Minibinder changes against an Activator of Hsp90 ATPase homologue 1/2-like domain

The surface this binder covers combines two helical segments, a short strand and neighbouring loops, with aromatic and aliphatic side chains lying beside acidic ones. It belongs to the target, an Activator of Hsp90 ATPase homologue 1/2-like C-terminal domain-containing protein. All structures and binding effects here are computed estimates and would need confirming by experiment.

Target sequence: MKRTDPPIIISTIINASQEAVWQAITDPDQMRAWYFEDIPDFKAEVGFETGFDVAVEDRVFPHKWRITEADPPCRITCEWRYENYAGCGYVTFELAGVEAKTRVHLINTITEDFPGDIPEFKRESCIGGWEYFIRQRLKGFLENPE

Starting binder: RRNAYRALQRIAKKGLSKDQLTFAMAQGGEEAEEEILDVAERRLEEGVSPKEIIRELFEIAREARRRRQ

The binder is a helical protein of 69 residues whose second helix supplies most of the initial contacts. Each round is compared with the working design, meaning the best so far.

Round 1. Under Asp19Ile, predicted binding to the target is much worse. Binder Asp19 hydrogen-bonds to the backbone of target Glu37 and Asp38, despite the like charge nearby. Isoleucine cannot make such bonds with its side chain and instead rests against target Phe36 and Phe133 as the pose shifts. The polar anchor seems worth more than the hydrophobic contact.

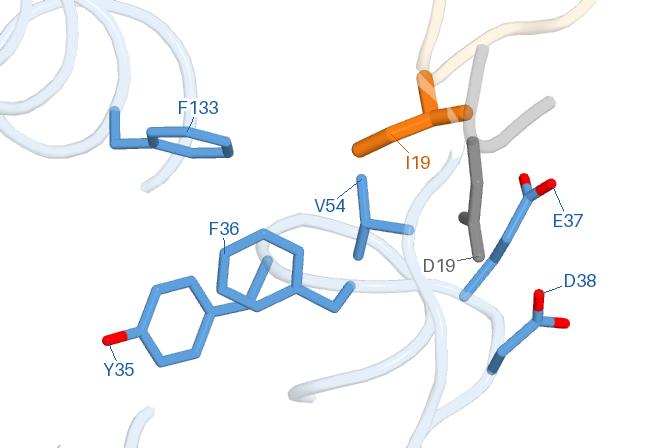
Asp19Ile near target Phe36, Glu37, Asp38 and Phe133, with the old side chain gray, the new one orange and target residues blue. Dashes in these pictures mark polar contacts in a single prediction; the text goes by what most predictions agree on, which may be fewer bonds.

Round 2. Within the binder, the Phe58Lys change sharply decreases predicted affinity. Phe58, on the fourth helix, lies against target Val56 and Glu57. Lysine could in principle pair with that glutamate, but the variant yields no reliable pose, suggesting that the ring's nonpolar surface matters more.

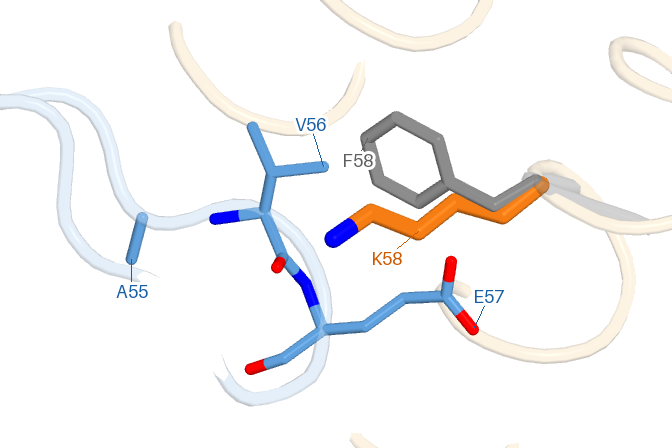
Phe58Lys laid onto the earlier pose, beside target Val56 and Glu57.

Round 3. It seems that Ala26Ile, placed in the working design, favors predicted binding. On the second helix, alanine touches target Tyr132 and Phe133; isoleucine also reaches Gly129, probably filling space that glycine leaves open. The binder's first helix gains contacts with target Ala33, Arg137 and Phe141, while its Asp19 lets go of target Phe36 and Asp38. Ile26 is carried forward.

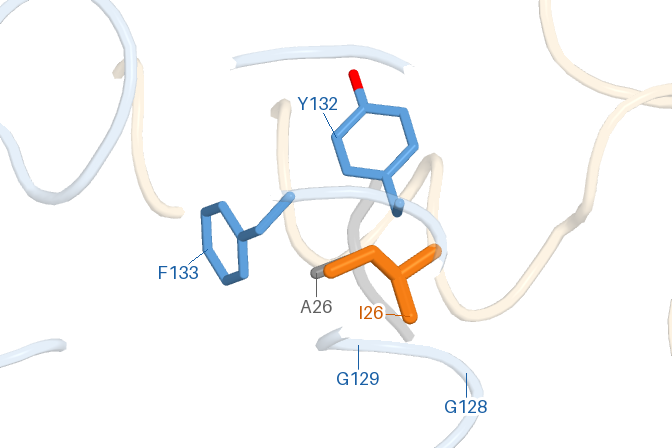
Ala26Ile with target Gly129, Tyr132 and Phe133.

Round 4. Under Phe23Asn/Glu30Ser, modelled binding is far worse. Binder Phe23 nestles among target Phe36, Val54, Val56 and Phe133, whereas the small, polar asparagine retains only Val56. On the third helix, serine loses Glu30's hydrogen bond to target Gln136. Bonds from binder Lys18 and Asp19 to target Glu37 also disappear. Lost hydrophobic packing is a plausible cause, but the two changes are not separated.

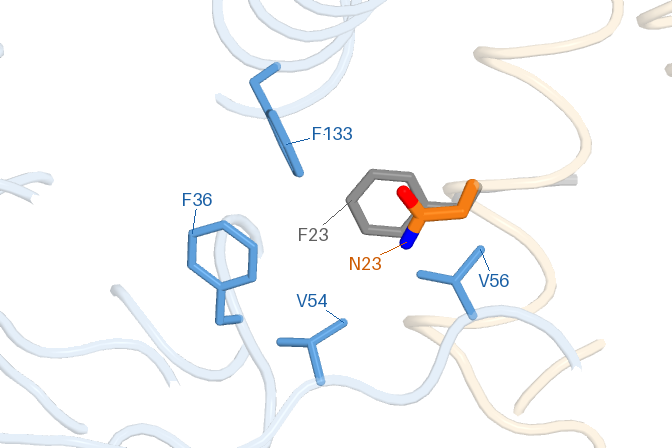
Phe23Asn with target Phe36, Val54, Val56 and Phe133.

Round 5. The paired Met25Gln/Phe58Ile changes greatly decrease the binder's expected affinity. Met25, on the second helix, leans on target Tyr132, and Phe58 covers target Val56 and Glu57. One position becomes polar and the other loses its ring. No dependable pose emerges, and neither change can be blamed individually.

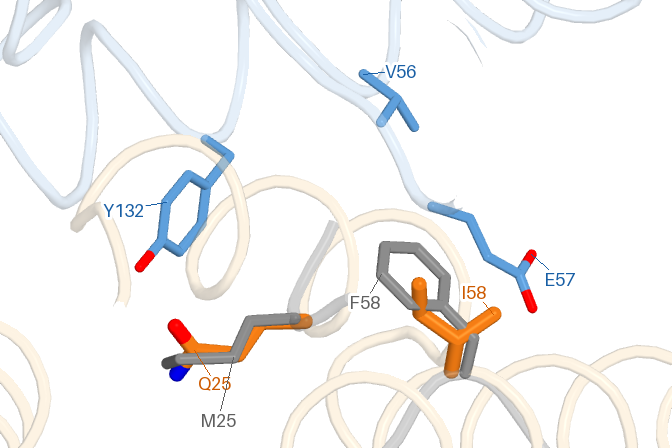
Met25Gln/Phe58Ile laid onto the earlier pose, with target Val56, Glu57 and Tyr132.

Round 6. Asp19Thr appears unfavorable to binding in the model. Threonine still hydrogen-bonds to target Glu37 and removes the like-charge pairing, but it lacks aspartate's side-chain bond to that residue's backbone and its packing against target Val54. Binder Lys18 also loses its bond to the backbone of target Arg32. A short polar group may replace aspartate only in part.

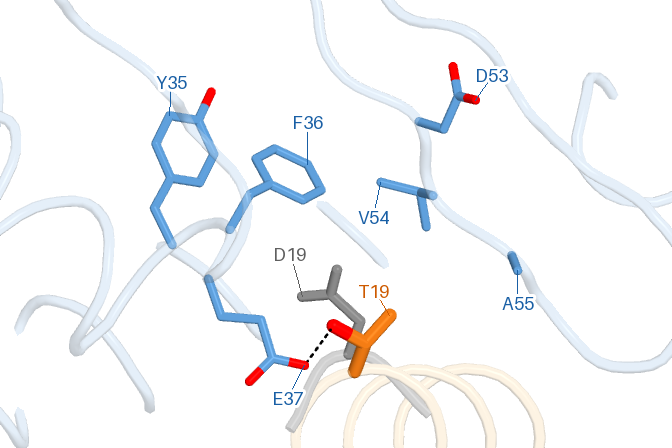
Asp19Thr beside target Phe36, Glu37 and Val54.

Round 7. Under Gln27Lys, computed binding is essentially unaffected. Gln27, on the binder's second helix, has no persistent partner on the target, and lysine only grazes target Glu57. The opposite charges probably meet too loosely to help, and Gln27 stays.

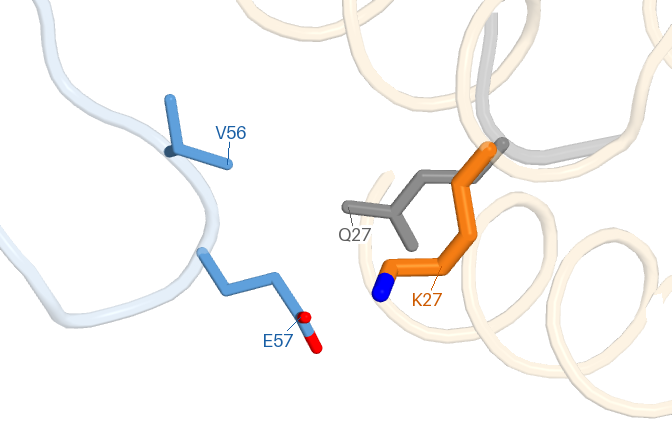
Gln27Lys near target Val56 and Glu57.

Round 8. Together, Ala4Ile/Thr22Asn increase the binder's predicted affinity. On the first helix, Ala4 has no lasting contact and isoleucine just brushes target Gln136. On the second, asparagine preserves threonine's hydrogen bond to target Arg137 and packing against Tyr132 and Phe133, while its amide adds a bond to Tyr132. Binder Asn3 and Tyr5 now reach target Asn144, and binder Glu33 bonds to target Gln136. The added bond at position 22 may contribute, though neither change is tested alone. Both enter the working design.

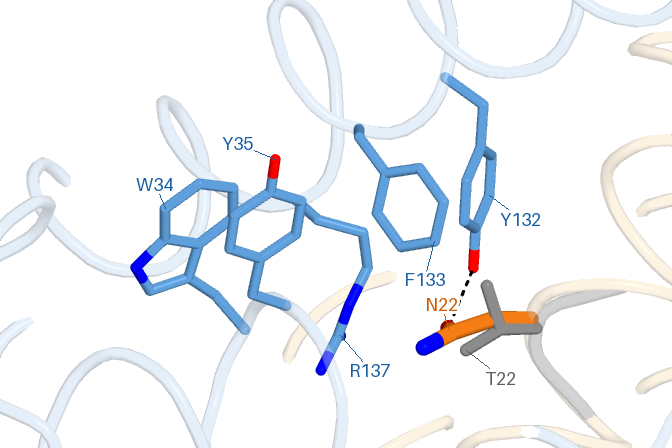
Thr22Asn with target Tyr132, Phe133 and Arg137.

Round 9. It seems that Gln27Lys, placed in the updated working design, is inconsequential for predicted binding. Neither side chain holds a contact with the target. Hydrogen bonds appear from binder Gln9 to target Arg137 and from binder Lys18 to the backbone of target Ala33, without evident benefit. The change is not kept.

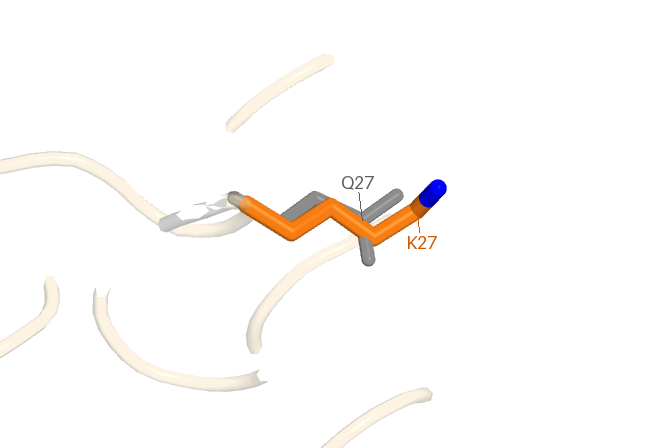
Gln27Lys, with no target residue close enough to be drawn.

Round 10. Under Ser17Val, binding is predicted to be worse. Ser17, in the loop just before the binder's second helix, hydrogen-bonds to target Glu37. Valine has no hydroxyl and hardly meets that residue. Binder Asp19 also loses its bond to the Glu37 backbone, and binder Glu33 its bond to target Gln136. Serine probably helps hold the polar network around Glu37 together.

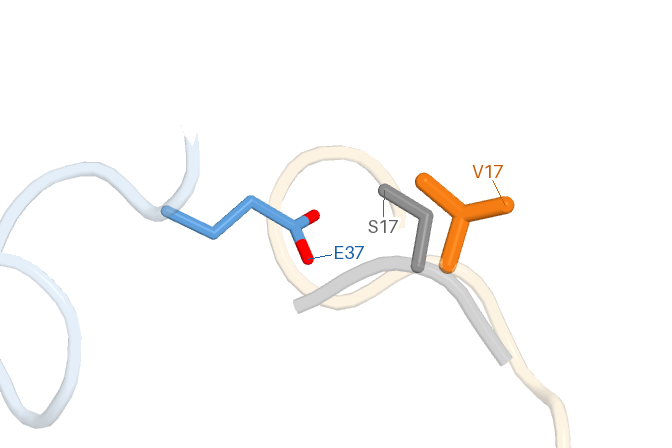
Ser17Val beside target Glu37.

Round 11. The Gln20Met change strongly decreases the binder's modelled affinity. Gln20, on the second helix, rests on target Val56 and hydrogen-bonds to the backbone of Glu57. Methionine, similar in length but nonpolar, contacts target Ala55 instead. Bonds from binder Lys18 to target Arg32 and from binder Glu33 to target Gln136 also go. The exposed target backbone here seems to need a polar partner.

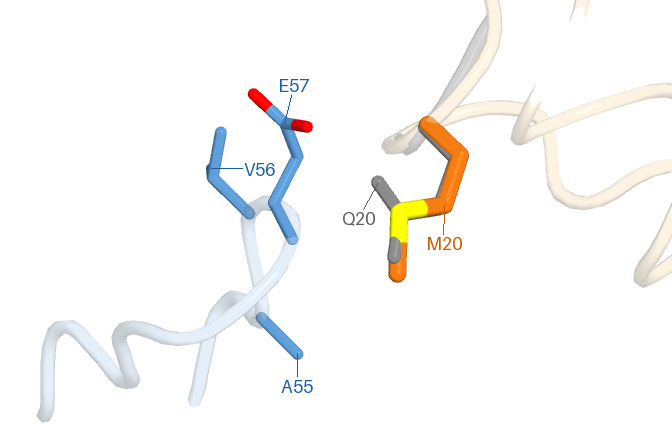
Gln20Met with target Ala55, Val56 and Glu57.

Round 12. Glu30Val appears to make little difference to predicted binding and is not adopted. By now binder Glu30 only skims target Gln136, so valine's lack of contact costs little. This hints that position 23 drove the loss in round 4, although Glu30 was hydrogen-bonded in that earlier design.

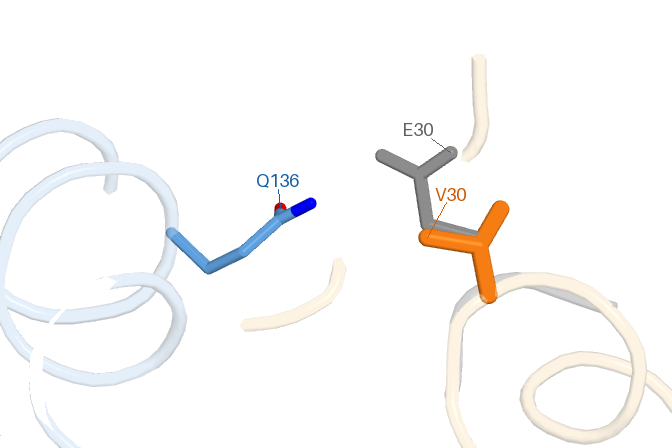
Glu30Val near target Gln136.

Round 13. Under Lys18Arg, expected binding is about the same. At the start of the binder's second helix, both residues lie against target Glu37 and bond to it through their own backbone. Arginine lacks lysine's bond to the backbone of target Arg32, which suggests that bond is dispensable. Lys18 remains.

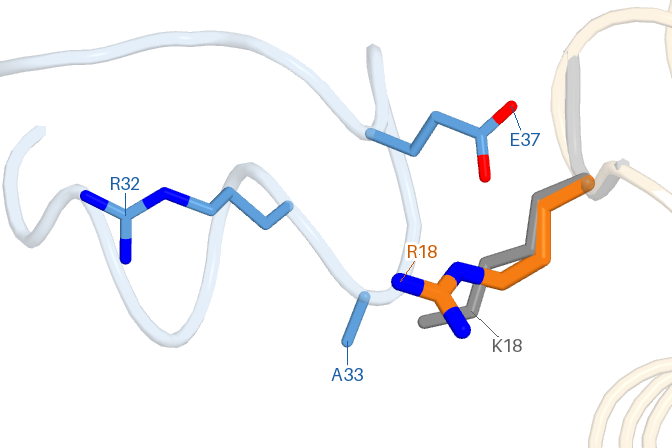
Lys18Arg with target Arg32, Ala33 and Glu37.

Round 14. Within the binder, Asp19Tyr decreases predicted affinity by a wide margin. Aspartate sits against target Glu37 and Val54, bonded to the Glu37 backbone, whereas the tyrosine variant cannot be placed with confidence. A bulky ring is probably a poor fit for this close approach to the target loop.

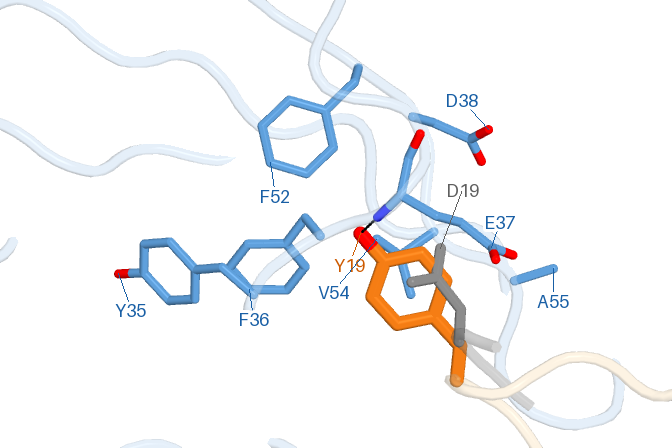
Asp19Tyr among target Phe36, Glu37, Asp38 and Val54.

Round 15. It seems that Phe23Met, placed in the working design, is favorable to computed binding. Methionine gives up target Phe36 but keeps Val54, Val56 and Phe133. Binder Gln20 now also touches target Ala55. The Gln9 and Lys18 bonds seen in round 9 return, while binder Tyr5 leaves target Asn144 and binder Leu8 leaves target Arg137. The contacts alone do not explain the gain; a flexible hydrophobic chain may simply settle more easily than a ring. Met23 is kept.

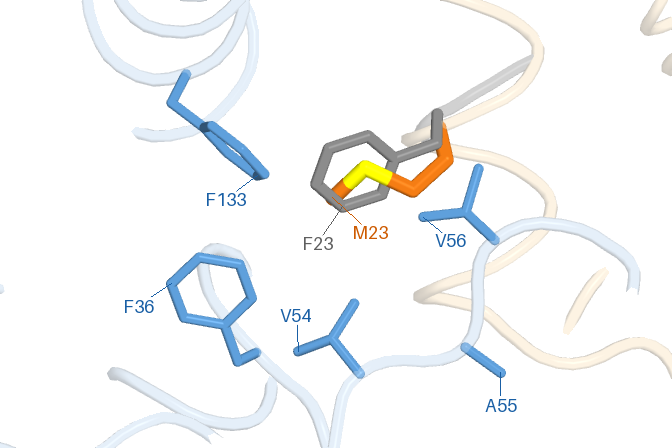
Phe23Met with target Phe36, Val54, Val56 and Phe133.

Round 16. Under Asp19Glu, predicted binding is much worse. The charge is unchanged, yet no trustworthy pose replaces the one in which binder Asp19 bonds to the backbone of target Glu37. The extra methylene may carry the carboxylate past that backbone and toward the acidic side chains of target Glu37 and Asp38.

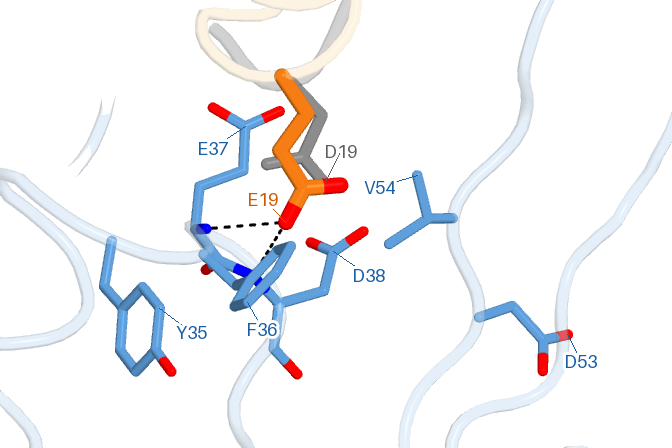
Asp19Glu beside target Glu37, Asp38 and Val54.

The best design overall carries Ala4Ile/Thr22Asn/Phe23Met/Ala26Ile. It is predicted to bind far better than the starting binder, and its interface is modelled with confidence.

Final binder: RRNIYRALQRIAKKGLSKDQLNMAMIQGGEEAEEEILDVAERRLEEGVSPKEIIRELFEIAREARRRRQ

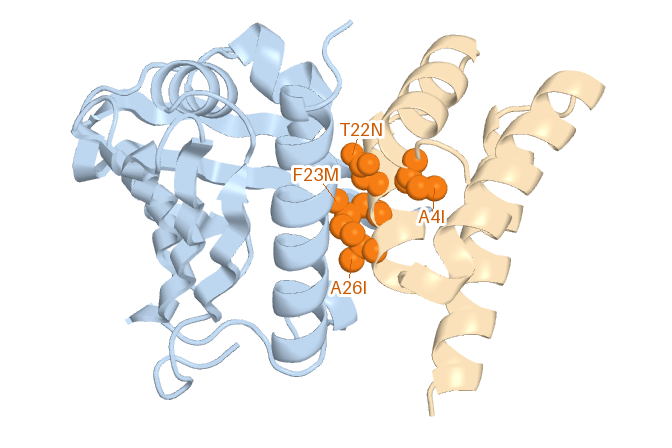
The final complex, with the target pale blue, the binder pale orange and side chains that differ from the start shown as orange spheres.

The predictions favor a hydrophobic centre on the binder's second helix: isoleucine rather than alanine at 26, against target Gly129, Tyr132 and Phe133, and methionine at 23, against target Val54, Val56 and Phe133. Binder Phe58 extends this cover over target Val56 and Glu57. Binder Met25 and Asn22 both meet target Tyr132, with Asn22 also bonding to Arg137, though each was tested only in a paired change.

Beside that centre, the models favor closely fitted polar groups: binder Ser17 and Asp19 at target Glu37, and binder Gln20 at the backbone of target Glu57. Aspartate outperforms every replacement tried at 19 despite its acidic neighbours. Binder positions 18, 27 and 30 tolerate arginine, lysine and valine respectively, with no predicted gain. The changes to avoid are nonpolar side chains at 17, 19 or 20, longer or bulkier ones at 19, lysine at 58 and, probably, a small polar residue at 23.